# Side-chain changes in a minibinder against a DUF2147 domain-containing protein

The binder covered a surface of the target, a DUF2147 domain-containing protein, made up of strands, a loop and a neighbouring helical region. The strands presented aliphatic side chains alongside histidine, lysine and tyrosine, the loop carried a phenylalanine, and the helical region added two tyrosines.

Target sequence: MRRFFRLFIMAGALGAMIAPAMASPEGVWELETRDTRFQLELCGDGTQVCGQLVWLSDDEYNKQYQPYLNTPMADRLRPDGANRWKGEMQLFGHKLAGTLTQRSQDHMTLQGCAFLVVCKTYEMYRK

Starting binder sequence (63 residues): QNNLVPTDEQLREIVRSLSAKMGPEEAKEFLRALSDEELATVLAVFPLPQSPEAVEAFKKAIA

Structure prediction before any mutation:
Amino acid sequence: MRRFFRLFIMAGALGAMIAPAMASPEGVWELETRDTRFQLELCGDGTQVCGQLVWLSDDEYNKQYQPYLNTPMADRLRPDGANRWKGEMQLFGHKLAGTLTQRSQDHMTLQGCAFLVVCKTYEMYRK
Amino acid sequence: QNNLVPTDEQLREIVRSLSAKMGPEEAKEFLRALSDEELATVLAVFPLPQSPEAVEAFKKAIA
Repeated sequence: MRRFFRLFIMAGALGAMIAPAMASPEGVWELETRDTRFQLELCGDGTQVCGQLVWLSDDEYNKQYQPYLNTPMADRLRPDGANRWKGEMQLFGHKLAGTLTQRSQDHMTLQGCAFLVVCKTYEMYRK
Repeated sequence: QNNLVPTDEQLREIVRSLSAKMGPEEAKEFLRALSDEELATVLAVFPLPQSPEAVEAFKKAIA
């Protein structure tokens, strides 16, 4: 009596080697006005975003902001979707409700709101 | 150009933006109720200068 064992080889064992990669928010980001740069990094539990003001262009307008160089602008912004973070931000000593949305590897939007209703969206590009 | 005081058009744009959310008289009443420091925070959002002179110009624009 010959026994034949049918071996089913699961061809899908390595089919999910790479999950869809989210673009990392970490790095230096410059406002589209080319006068301000923030450094973003992952912080807290490793999913949160911290940011620091790291550069200001050398012009008359930015002299008033020089004291804020190398100070935090965002602290532990919490995930709110795959490429979106929310929390409190500080811009030039003012507390704002902040939302970062990463649009691509090299493009991010920052929305800052005062009093929930006074909002502006900033376009930023990776340096 | 002096960037220490926003232009009248920049200040009107703030009021217009807020008016779209709550109505024109309500927007001015909201802004008139803000302290000098709170008005400076509104200016920072855009961003515009937040000097005492800028705050005074804003108060005049919303008077």

None of these binders was made or assayed, and all structures and binding effects are predictions.

In the starting model, helix 3 of the binder lay against target H94, L96, A114, F115, V118 to K120 and Y122. Helices 1 and 2 met target V117, while the binder's loops reached target Y61, Y65 and Y122. Each variant was built on and compared with the best design so far, called the parent. All changes were to the binder.

## N3V/L48R

Both changes fell in binder loops, where N3 rested against target Y61 and L48 grazed target Y65. All told, the N3V/L48R variant was predicted to bind more weakly, and the starting design remained the parent. The variant could not be placed reliably on the target, and the loss could not be assigned to either change.

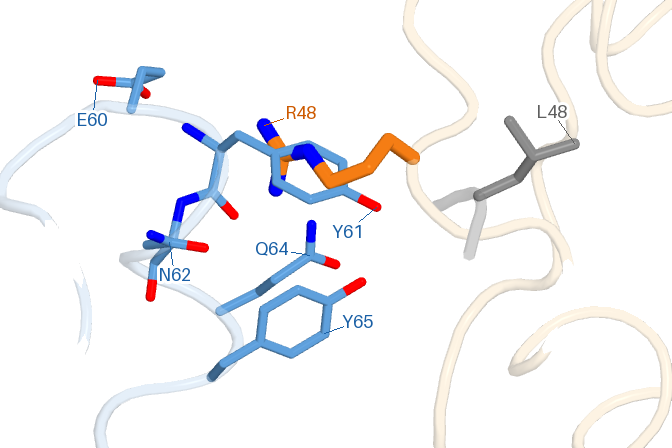
L48R overlaid on the parent's pose near target Y61, Q64 and Y65, with the old side chain in gray, the new one in orange and target residues in blue. In every panel, a dashed line is a polar contact in that particular model; the text goes by what most predictions agree on, which may be fewer bonds.

## V42F

Binder V42, in helix 3, sat against target F115 and V118. V42F gave a worse binder in the prediction and was dropped. Its contacts were uncertain, but a phenyl ring may have been too large for the space that valine occupied.

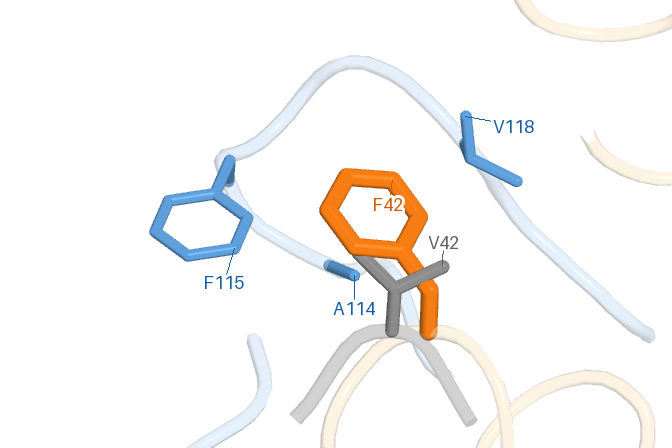
V42F with target A114, F115 and V118.

## K21Y/F46Q

Binder K21, in helix 1, hydrogen-bonded to the backbone of target V117, and binder F46, in helix 3, lay against target V118 and K120. The pair was judged a loss for predicted binding and was not kept. No dependable pose emerged. Removing either the lysine's hydrogen bond or the phenylalanine's nonpolar surface could have been responsible.

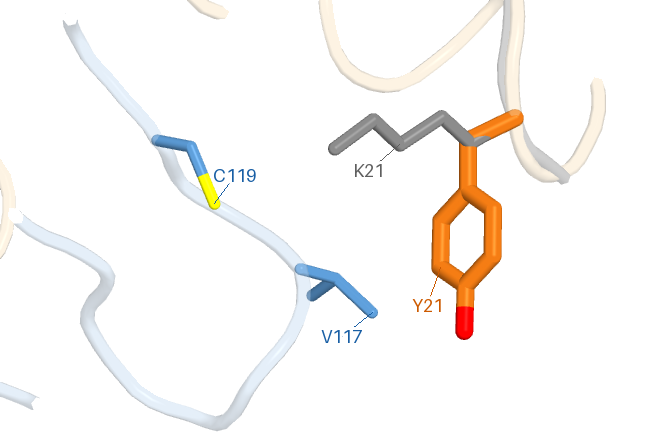
K21Y overlaid on the parent's pose, with target V117 and C119.

## M22D

Binder M22, in helix 1, made only marginal contact with target V117. Overall, the M22D variant was expected to bind more weakly, and the parent stood. Its position on the target was unresolved. Aspartate may have been a poor neighbour for the nonpolar valine, or may have destabilized the helix.

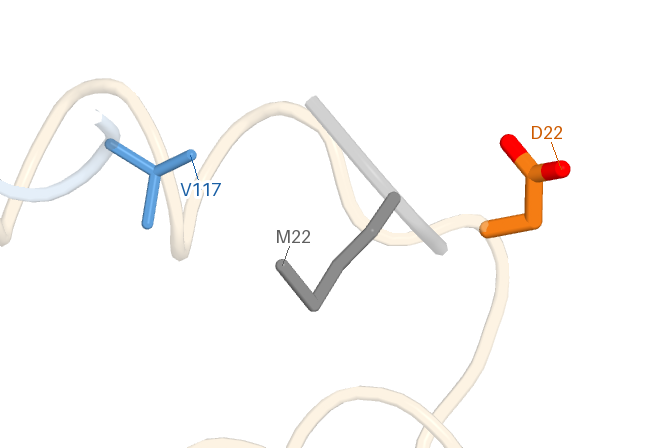
M22D overlaid on the parent's pose beside target V117.

## E38F

Binder E38, in helix 3, packed against target F115. E38F yielded a far worse binder in the model and was discarded. No trustworthy pose was obtained. Glutamate can lay its methylene groups against a ring while turning its charge toward water, an arrangement that a rigid phenyl group perhaps could not reproduce.

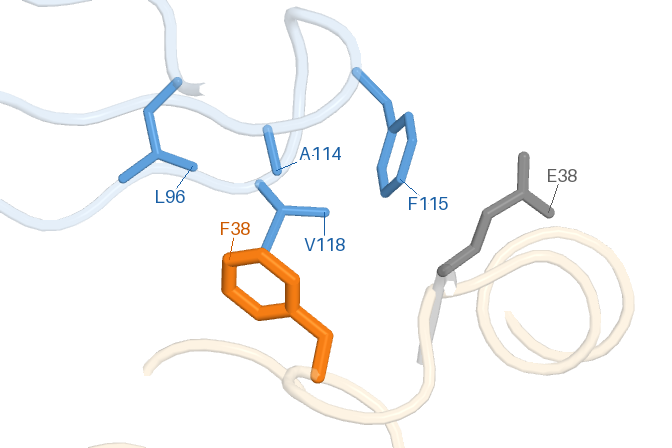
E38F overlaid on the parent's pose, with target L96, A114, F115 and V118.

## A40I

Binder A40, in helix 3, just brushed target H94. A40I was rated about neutral for predicted binding and was not adopted. Isoleucine likewise only skimmed the histidine. Elsewhere, hydrogen bonds appeared from binder S17 to the backbone of target C119, from the backbone of binder L48 to target Y61, and from binder Q50 to target H94, while binder V45 lost its packing against target C119. These rearrangements brought no evident net benefit.

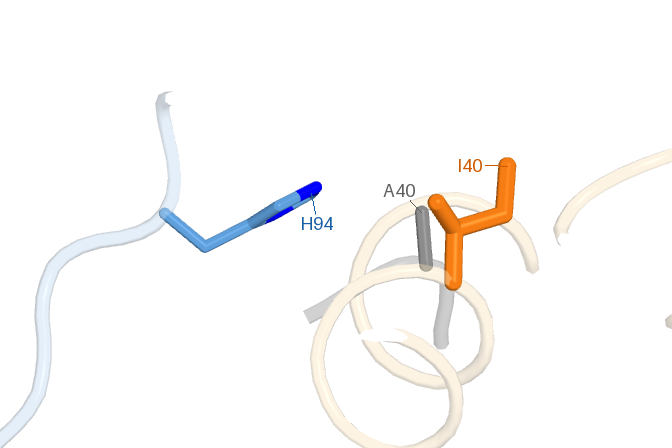
A40I beside target H94.

## P49A

Binder P49, in the loop after helix 3, leaned on target Y61. On balance, the P49A variant was predicted to bind much as the parent did, and proline was retained. Alanine made only glancing contact with target Y61, Q64 and Y65, suggesting that the proline's packing contributed little.

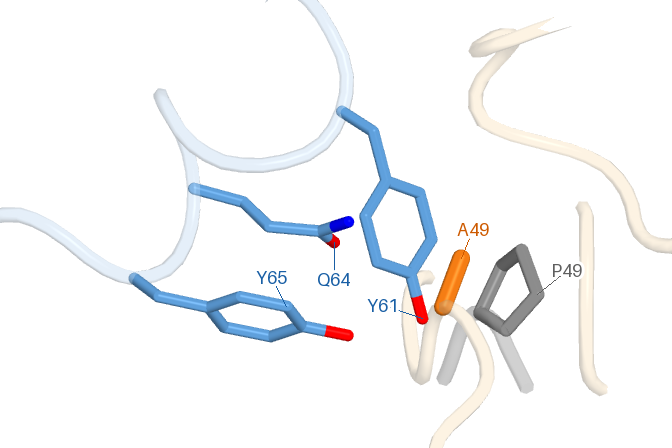
P49A with target Y61, Q64 and Y65.

## L34K/F46Y

Binder L34, in the loop before helix 3, scarcely reached target F115, while binder F46 contacted target V118 and K120. L34K/F46Y produced a better predicted binder and became the parent. K34 now packed against target F115, and Y46 kept the contact with target V118 but not with K120. Lysine may have covered the ring with its aliphatic stem, and tyrosine preserved an aromatic face while adding a polar tip. Neither change was tried alone, so neither could be given the credit.

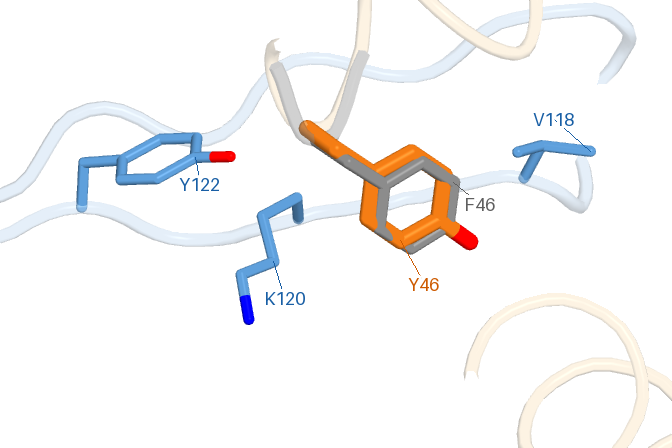
F46Y with target V118, K120 and Y122.

## S17D

Binder S17, in helix 1, had no persistent contact with the target. S17D counted as a gain for predicted binding and was carried forward. The aspartate touched target K120 only lightly, and binder E13 formed a salt bridge with that lysine. Packing was lost between binder Y46 and target V118, and between binder P47 and target Y122. Added negative charge near the lysine was a plausible source of the gain.

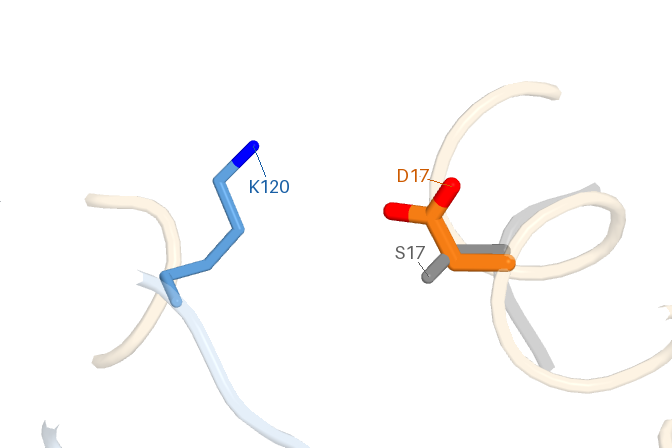
S17D beside target K120.

## E38Y

In the new parent, binder E38 still lay against target F115. All told, the E38Y variant was predicted to bind far more weakly and was set aside. Its binding mode could not be established. A hydroxyl did not make a ring acceptable here, which pointed to bulk or loss of charge as the problem.

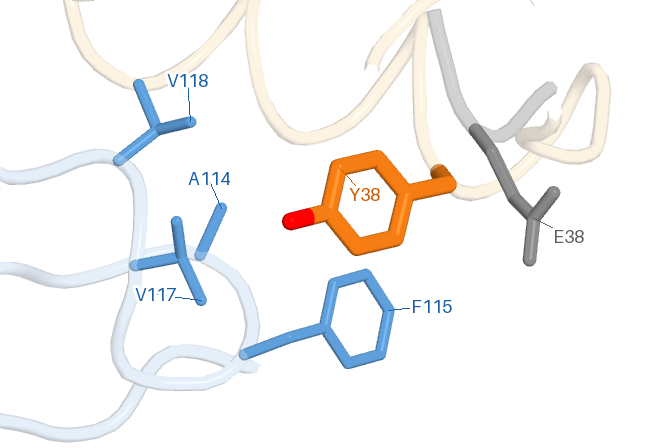
E38Y with target A114, F115, V117 and V118.

## N2E/V45R

Binder N2, in the N-terminal loop, contacted target E60. Binder V45, in helix 3, nestled against target V118, C119 and K120, and its backbone hydrogen-bonded to target Y122. N2E/V45R gave a far worse computed binder, leaving the parent unchanged. The model offered no reliable pose. Arginine probably crowded a largely nonpolar site and brought positive charge near target K120, while glutamate may have repelled target E60. The two effects were not separated.

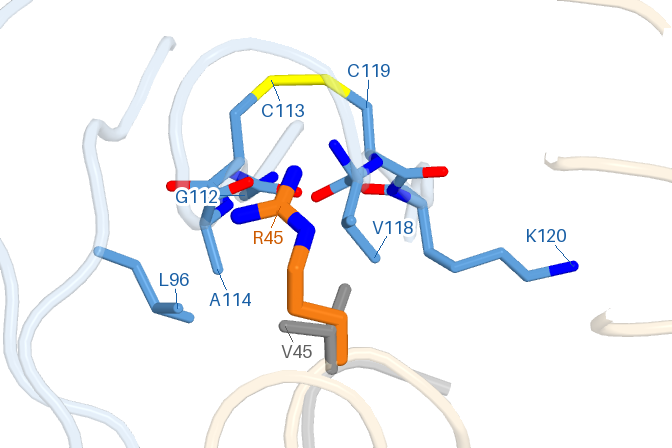
V45R overlaid on the parent's pose, with target L96, A114, V118, C119 and K120.

## A40Q

Binder A40 remained at the fringe of target H94. A40Q was judged roughly neutral for modelled binding and was not retained. Glutamine made the same faint contact as alanine and isoleucine, so this side chain probably pointed mostly toward solvent.

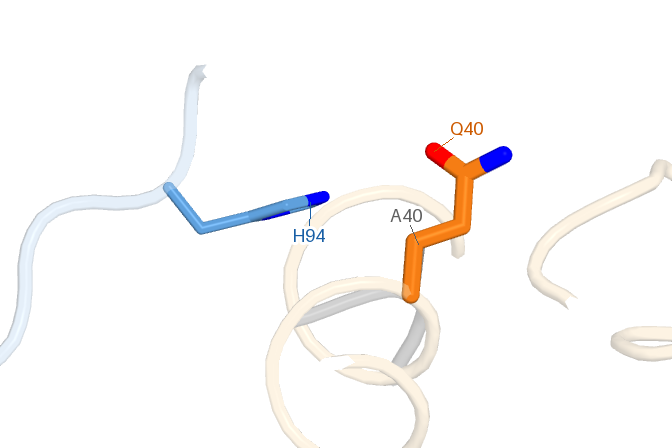
A40Q beside target H94.

## E13Q

Binder E13, in helix 1, held the salt bridge to target K120 that had appeared with S17D. Overall, the E13Q variant was expected to bind about as well as the parent, which was kept. Glutamine had no lasting contact with the target. The salt bridge thus seemed dispensable, and unlikely by itself to explain the benefit of S17D.

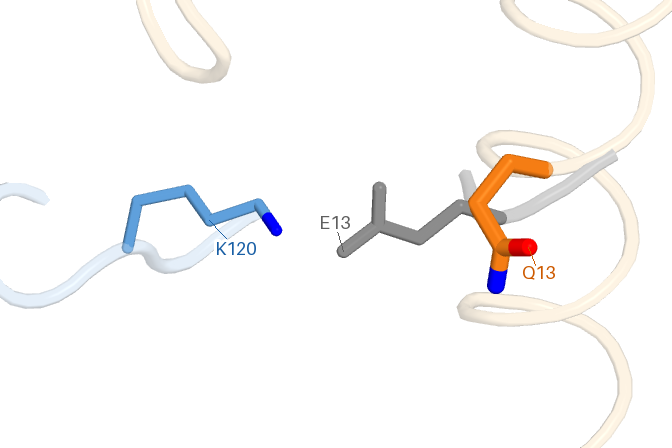
E13Q with target K120.

## E38W

This change put tryptophan in place of binder E38, the helix 3 glutamate resting on target F115. E38W made a far worse binder by prediction and was rejected. No credible pose was found. All three aromatic replacements had now been very costly, consistent with a need for a slimmer or acidic side chain, although size and charge were not distinguished.

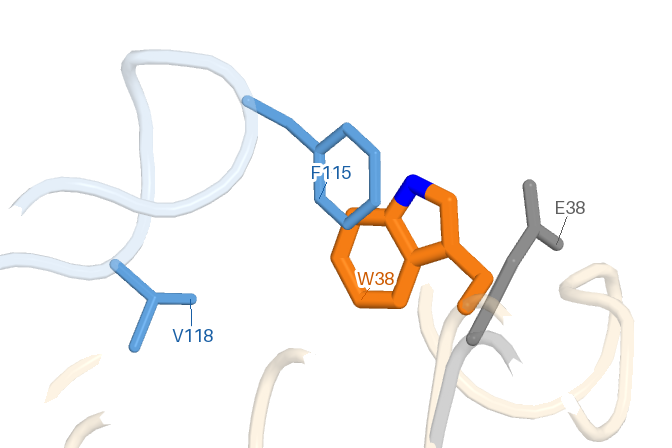
E38W with target F115 and V118.

## L4I/F30Y

Binder L4, in the N-terminal loop, had no regular target contact, and binder F30, in helix 2, sat against target V117. The pair amounted to a large loss in predicted binding and was dropped. I4 still made no steady contact, Y30 still met target V117, and the backbone of binder P47 gained a hydrogen bond to target Y61. These contacts did not explain the result. One untested possibility was that the new hydroxyl was buried without a partner.

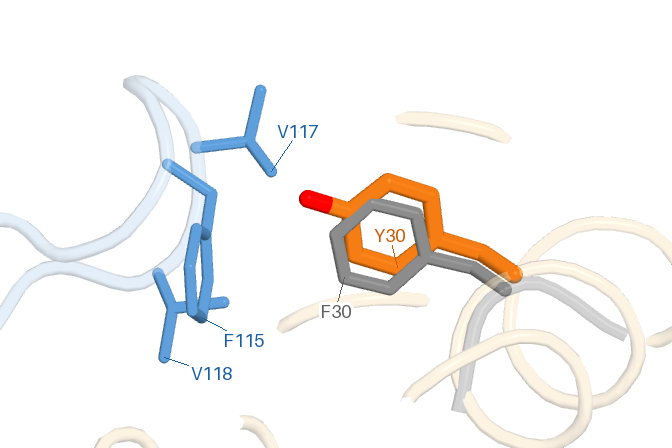
F30Y with target F115, V117 and V118.

## P47A

Binder P47, immediately after helix 3, lightly touched target Y61 and Y122. Taken as a whole, the P47A variant was predicted to bind more strongly and became the parent. A47 packed against target Y122 and hydrogen-bonded to it through the binder backbone, while binder F30 gained contact with target V118. Replacing proline frees a backbone NH and relaxes the local geometry, either of which may have let the loop settle against the tyrosine.

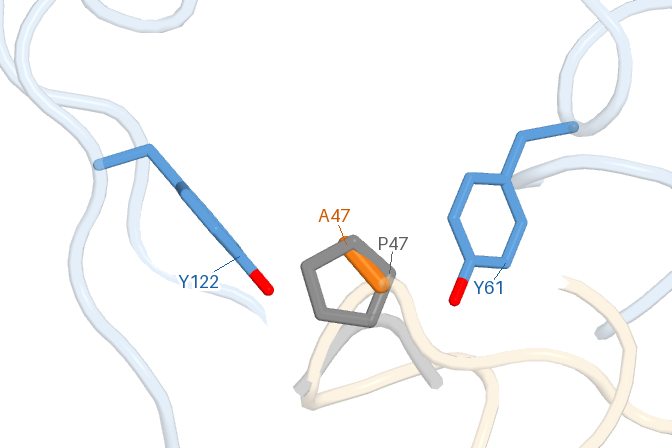
P47A with target Y61 and Y122.

## T41E/Y46L

In helix 3, binder T41 hydrogen-bonded to target H94 and packed against both it and target F115. Binder Y46 lay along target K120 in this parent. T41E/Y46L resulted in a far worse modelled binder and was not kept. E41 contacted target H94, A114 and F115 but lacked the hydrogen bond, and L46 met target V118 instead of K120.

Elsewhere, binder F30 traded target V118 for F115, and binder V45 gained target C113 and A114. Binder L18 lost target V118, and binder E13 lost its salt bridge. The new packing apparently could not offset the missing hydrogen bond, a partly buried carboxylate or the absent ring, whose separate costs were unknown.

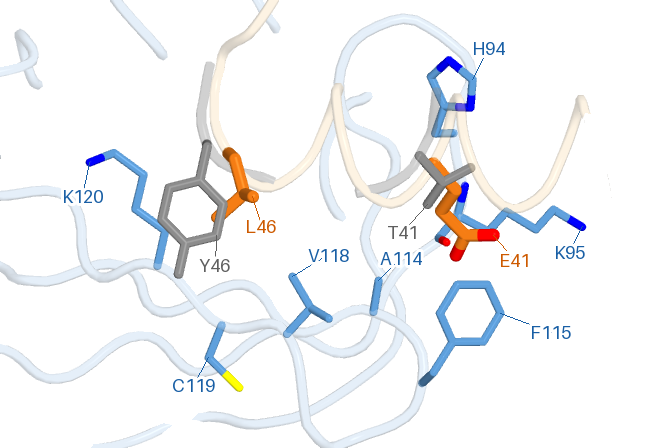
T41E/Y46L with target H94, A114, F115, V118 and K120.

## Q50P

Binder Q50, in the loop after helix 3, hydrogen-bonded to target Y65. Q50P was rated essentially neutral for predicted binding, and the parent stood. Proline rested against target H94 instead, and binder V45 gained contact with target A114. Either the hydrogen bond was worth little or the new packing compensated for it.

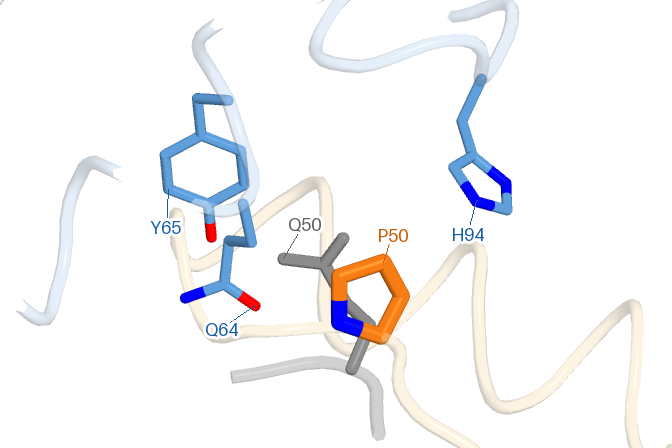
Q50P with target Q64, Y65 and H94.

## S17D/L34K/F46Y/P47A

The best design combined S17D, L34K, F46Y and P47A. It was predicted to bind far better than the starting design, and its interface was modelled with confidence.

Final binder sequence: QNNLVPTDEQLREIVRDLSAKMGPEEAKEFLRAKSDEELATVLAVYALPQSPEAVEAFKKAIA

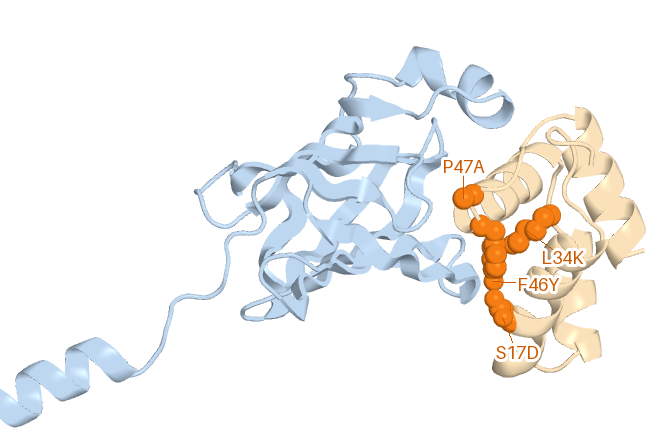
The whole final complex, with the target in pale blue, the binder in pale orange and the side chains that differ from the start as orange spheres.

The predictions favored an interface centred on compact side chains in binder helix 3: T41 hydrogen-bonded to target H94, V42 against target F115 and V118, and V45 among target L96, V118, C119 and K120. Around this centre they favored binder E38 on target F115, aspartate at binder position 17 near target K120, and alanine over proline at position 47 beside target Y122. Binder K34 and Y46 were favored as a pair. Binder L18 and F30 supplied nonpolar cover for target V117 and V118, and binder K21 hydrogen-bonded to the backbone of target V117.

The changes tried at binder positions 13, 40, 49 and 50 made little predicted difference. The predictions argued most clearly against aromatic residues at position 38, and also against phenylalanine at 42 and aspartate at 22. More tentatively, because these changes came only in pairs, they disfavored charge at 41 or 45, a hydroxyl on the ring at 30, loss of the lysine at 21 or the ring at 46, and N3V/L48R.